The target is a ParB/Sulfiredoxin domain-containing protein.

Target sequence: MTNVITISSQKFLDEEIVAEKIAAEDFTVFVSPSFEIDGEEYRLMLDGHHSFAAAKEAGVEPVIIEQDGTDNDTICLLNAGNIDDFLAVNRNDCDFYDISTGRDVW

Starting minibinder sequence: QSSSEEYADYRRRKEFRHRVILPYALGLNEIERQIEAAGGDRARVAELEREYAGLRAEMDYAEMVLP

All structures here are predicted, and every effect on binding is judged from them rather than measured.

## Mutant 1: position 29

We mutate asparagine 29 to leucine in the binder's first helix, where the asparagine rests against target Leu77 and hydrogen-bonds to Asn82. For this mutation, predicted binding is higher, and the mutant becomes the incumbent, the design to beat.

Leucine gives up the hydrogen bond but touches both Leu77 and Ala80 on a target helix, a nonpolar patch that probably suits it better. Elsewhere, binder Met59 meets target Asp85, while binder Leu26 leaves Leu77.

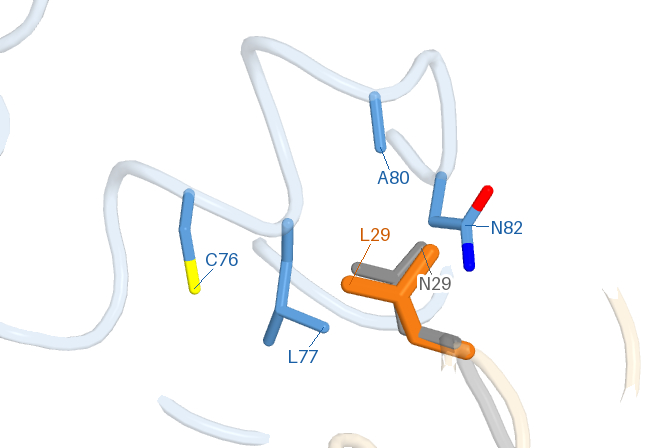
Asparagine 29 to leucine near target Cys76, Leu77, Ala80 and Asn82, with the old side chain gray, the new one orange and target residues blue. Only one of the repeated predictions is pictured each time, with dashes for its possible hydrogen bonds; the text follows the consensus of the predictions, so the two can differ.

## Mutant 2: position 25

One turn back, binder Ala25 also lies against target Leu77. Swapped into the incumbent, alanine 25 to isoleucine severely impairs predicted binding.

No reliable pose emerges, so the new contacts are unknown. The branched side chain may need more room than this spot offers.

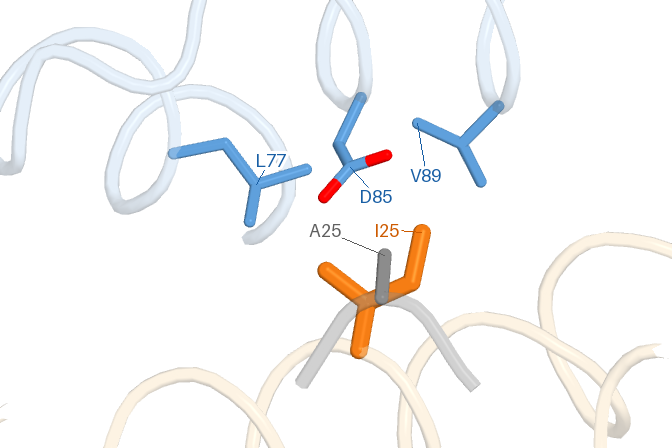
Alanine 25 to isoleucine, with target Leu77, Asp85 and Val89.

## Mutant 3: position 14

We change lysine 14 to histidine in the first helix, where the lysine only grazes target Gln10, Leu46 and Asn92. This variant should bind less tightly than the incumbent.

Histidine settles against target Asn92 and Asp93. Binder Tyr10 moves from Asn92 to Asp93, and binder His18 loses its hydrogen bond to target Asp73. The ring may disturb its neighbors, or lysine's charge may better suit this acidic target.

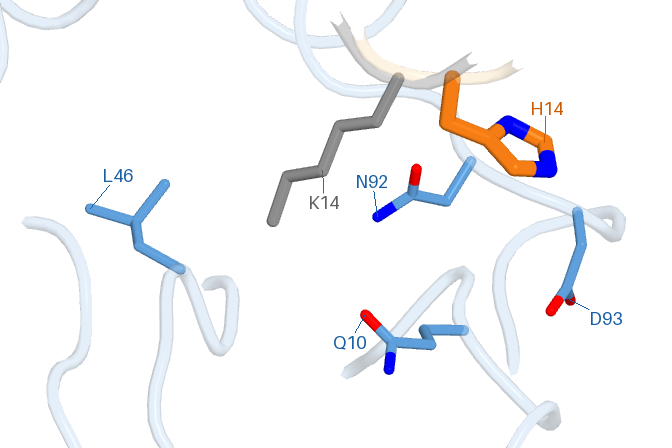
Lysine 14 to histidine, with target Gln10, Leu46, Asn92 and Asp93.

## Mutant 4: position 25

Next comes alanine 25 to glutamate, replacing the methyl group that touches target Leu77. For this mutation, modelled binding is much lower.

The binder shifts, Glu25 lands against target Val89, and binder Arg17 loses its hydrogen bond to the backbone of target Arg91. A longer, charged side chain seems hard to accommodate in the original pose.

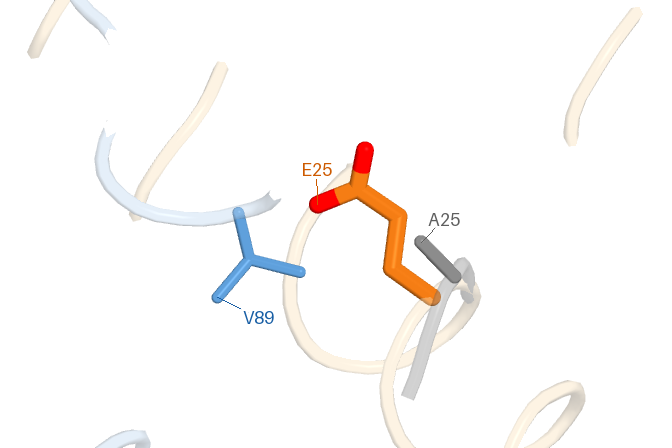
Alanine 25 to glutamate near target Val89, with the earlier binder superimposed on the mutant's pose.

## Mutant 5: position 18

Binder His18, midway along the first helix, hydrogen-bonds to target Asp73. Swapping histidine 18 to arginine boosts predicted binding, and this mutant takes over as incumbent.

Arginine lies against target Thr74 and Val89 instead of bonding to Asp73, so its long aliphatic stem may be what helps. Binder Tyr10 also trades a hydrogen bond with target Gln10 for one with Asp93.

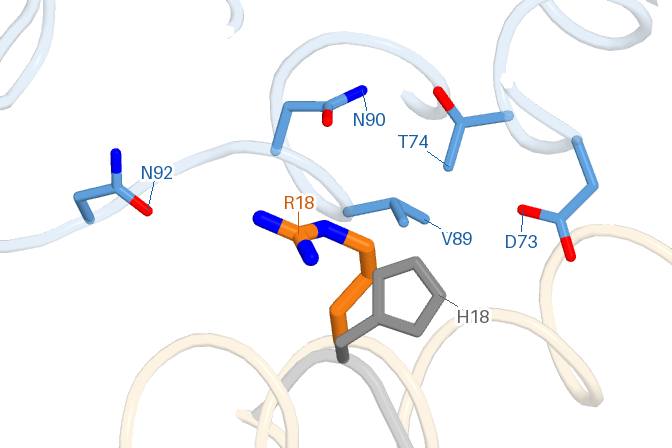
Histidine 18 to arginine, with target Asp73, Thr74, Val89, Asn90 and Asn92.

## Mutant 6: position 32

Late in the first helix, binder Glu32 hydrogen-bonds to Asn82 in a target loop. The glutamate 32 to alanine variant should bind more weakly than the incumbent.

Alanine makes no lasting contact with the target. Removing the carboxylate probably costs a useful polar attachment at this end of the interface.

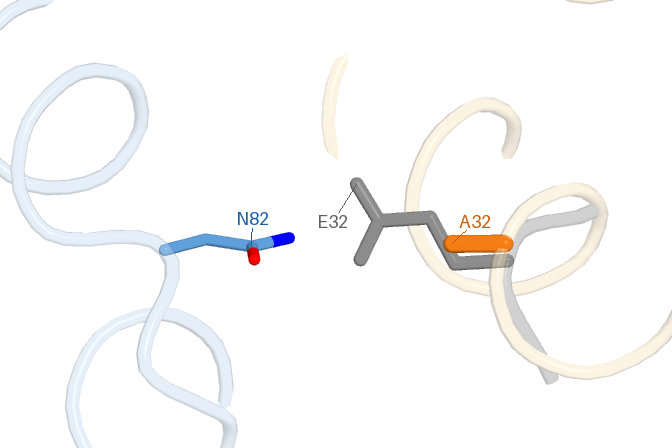
Glutamate 32 to alanine, with target Asn82.

## Mutant 7: position 25

We mutate alanine 25 to leucine, again at the contact with target Leu77. Computed binding is far lower.

The complex has no dependable pose. Leucine is nonpolar and favors helices, so its bulk is the likelier problem.

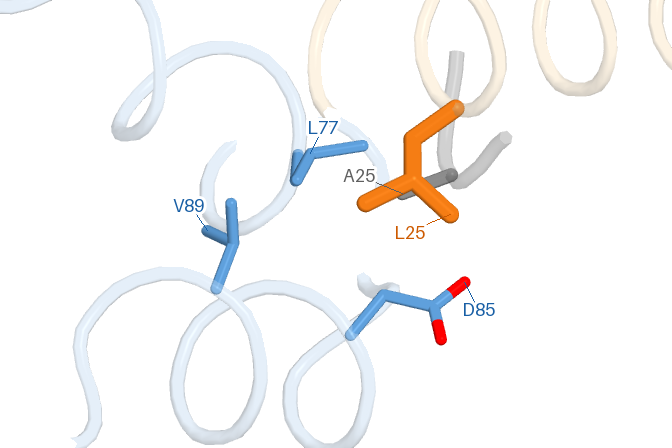
Alanine 25 to leucine, with target Leu77, Asp85 and Val89.

## Mutant 8: position 21

Binder Ile21, in the first helix, sits against target Val89. Introduced into the incumbent, isoleucine 21 to leucine strengthens predicted binding, and we carry it forward.

Leucine keeps the Val89 contact while its neighbors adjust. Binder Lys14 leaves target Gln10 to hydrogen-bond to the backbone of Asn92, binder Arg17 bonds to the backbone of Ala88, and binder Arg18 moves from Thr74 to Asn90. Branching farther from the backbone may let the helix seat better.

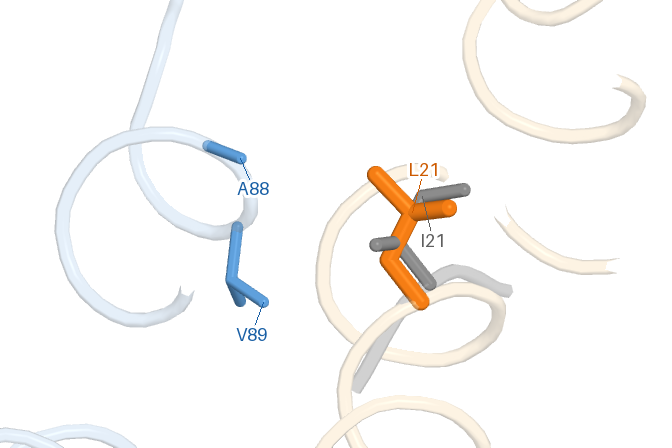
Isoleucine 21 to leucine, with target Ala88 and Val89.

## Mutant 9: position 56

From the binder's second helix, Arg56 forms a salt bridge with target Asp85. The arginine 56 to tyrosine variant should bind far less tightly than the incumbent.

Tyrosine finds no stable partner, and binder Lys14 and Arg18 lose their hydrogen bonds to target Asn92. A neutral ring cannot replace the charge pair, which likely anchors this helix.

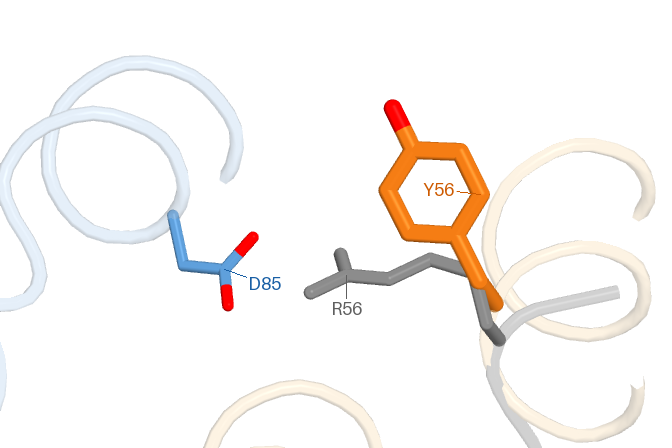
Arginine 56 to tyrosine, with target Asp85.

## Mutant 10: position 28

We change leucine 28 to tyrosine in the first helix, where the leucine just brushes target Asp85. For this mutation, predicted binding is much lower.

Tyrosine presses against Asp85 and binder Leu29 picks up target Leu77, but binder Glu32 loses its hydrogen bond to target Asn82. The ring may crowd the aspartate that binder Arg56 pairs with.

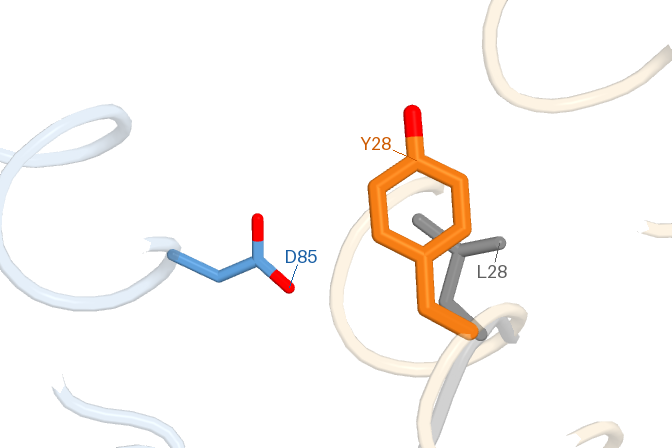
Leucine 28 to tyrosine, with target Asp85.

## Mutant 11: position 29

In the incumbent, binder Leu29 touches target Ala80. Swapping leucine 29 to methionine leaves predicted binding about the same, so leucine stays.

Methionine reaches target Leu77 as well as Ala80, without clear benefit. This patch appears to accept either nonpolar side chain.

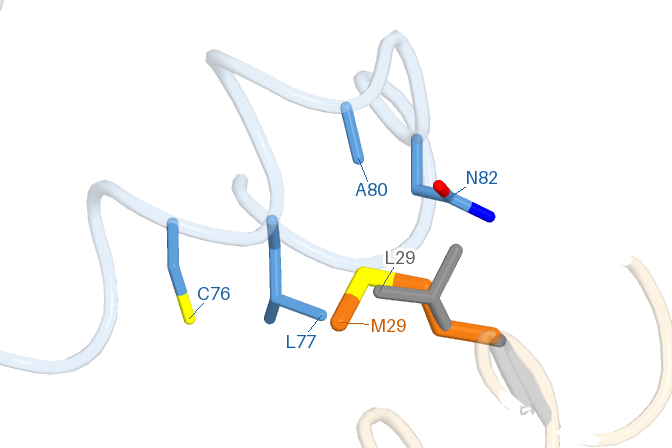
Leucine 29 to methionine, with target Cys76, Leu77, Ala80 and Asn82.

## Mutant 12: position 25

Binder Ala25 now nestles against target Leu77 and Asp85. The alanine 25 to valine variant should bind much more weakly than the incumbent.

Valine keeps those contacts and adds target Val89, yet binder Lys14 and Arg18 lose their hydrogen bonds to target Asn92. Even modest extra bulk may wedge the helix out of place.

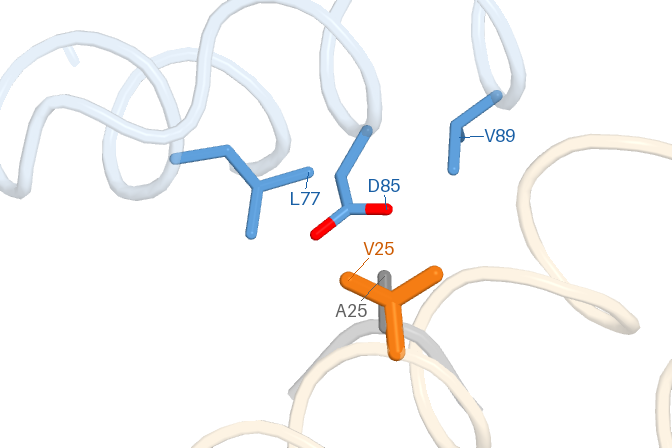
Alanine 25 to valine, with target Leu77, Asp85 and Val89.

## Mutant 13: position 25

We mutate alanine 25 to asparagine, offering an amide where the methyl meets target Leu77 and Asp85. Modelled binding is far lower.

Asparagine touches the same residues, but the hydrogen bonds from binder Lys14 and Arg18 to target Asn92 disappear again. Nonpolar, charged and neutral polar replacements all fare badly here, which points to size as the shared cause.

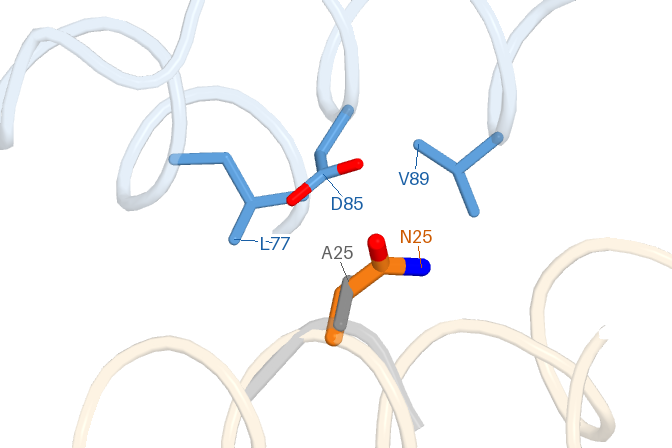
Alanine 25 to asparagine, with target Leu77, Asp85 and Val89.

## Mutant 14: position 6

Near the start of the first helix, binder Glu6 leans on target Phe12. Placed in the incumbent, glutamate 6 to lysine does not appreciably alter predicted binding, and we keep glutamate.

Lysine forms a salt bridge with target Asp14. However, binder Tyr7 leaves Phe12, and binder Lys14 and Arg17 lose their bonds to the target backbone at Asn92 and Ala88. The gains and losses may cancel.

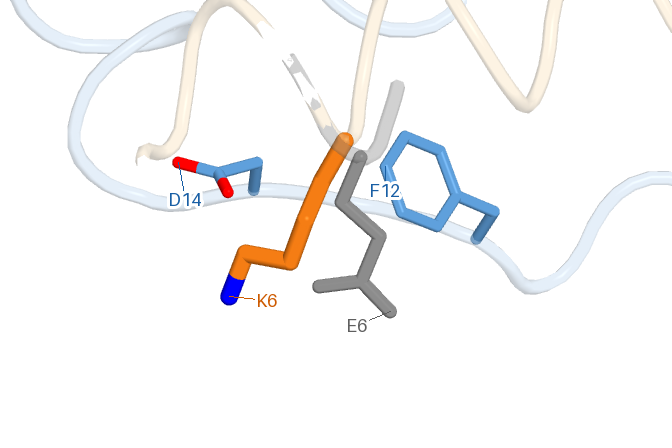
Glutamate 6 to lysine, with target Phe12 and Asp14.

## Mutant 15: position 32

We return to the binder's hydrogen bond with target Asn82 and change glutamate 32 to glutamine. This variant should bind less tightly than the incumbent.

Glutamine preserves that bond, so the local contact does not explain the drop. Farther away, binder Ser3 and Lys14 lose hydrogen bonds to target Asp14 and Asn92. Since alanine also falls short, the negative charge itself may matter.

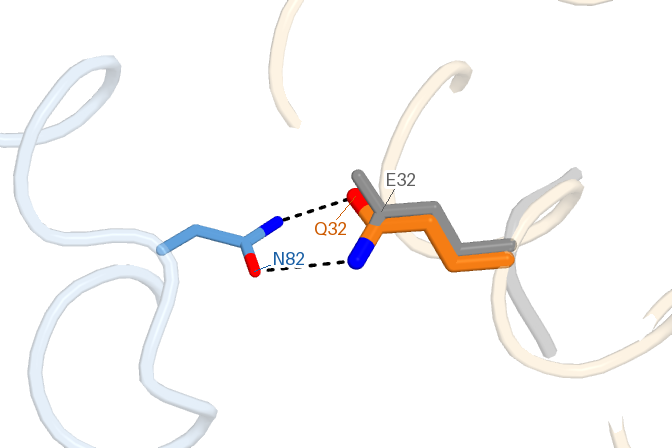
Glutamate 32 to glutamine, with target Asn82.

## Mutant 16: position 22

Binder Leu22, in the first helix, covers target Asp73, Thr74 and Leu77. For leucine 22 to valine, predicted binding is lower.

Valine touches target Val89 instead. Binder Leu26 and Leu29 take up contact with Leu77, but binder Arg18 leaves target Asn90 and binder Ala25 leaves Asp85. The shorter side chain probably cannot span the surface that leucine covers.

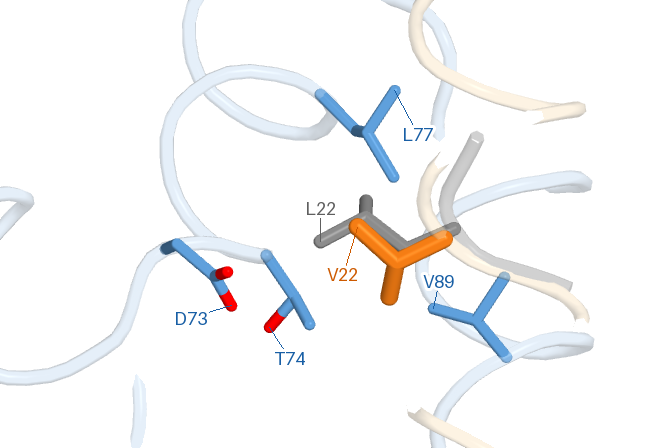
Leucine 22 to valine, with target Asp73, Thr74, Leu77 and Val89.

## What the predictions favor

The best design is mutant 8, which combines asparagine 29 to leucine, histidine 18 to arginine and isoleucine 21 to leucine. Its modelled interface is confident, and it is predicted to bind far better than the starting design.

Final sequence: QSSSEEYADYRRRKEFRRRVLLPYALGLLEIERQIEAAGGDRARVAELEREYAGLRAEMDYAEMVLP

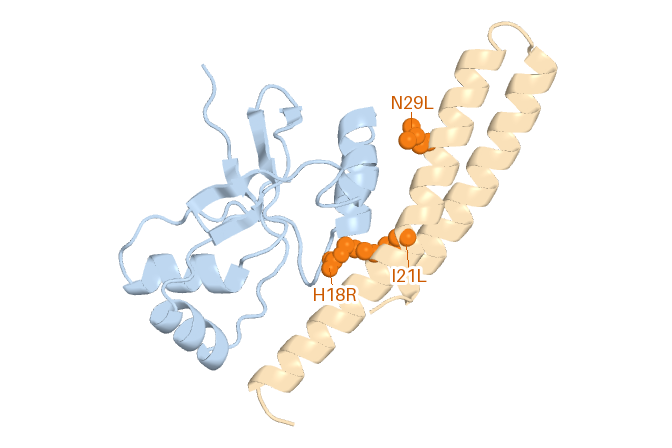
The final complex, with the target pale blue, the binder pale orange and side chains that differ from the start as orange spheres.

The predictions favor a long binder helix with a closely fitted nonpolar center: leucine at 21 against target Val89, leucine at 22 against Thr74 and Leu77, leucine or methionine at 29 against Ala80, and a small alanine at 25.

Around this center, they favor binder Lys14, Arg17 and Arg18 along target residues 88 to 92, Glu32 facing Asn82, and Arg56 paired with Asp85. The model also places binder Tyr7 and Tyr10 against target Phe12, and binder Arg11 and Arg19 in salt bridges with Asp47 and Asp73, though no mutant tests these positions.

Above all, the predictions argue against enlarging binder position 25 or putting tyrosine at 28 or 56, near target Asp85. They also disfavor shortening Leu22, neutralizing Glu32 and placing histidine at 14. A new contact is worth having only when the rest of the interface stays well seated.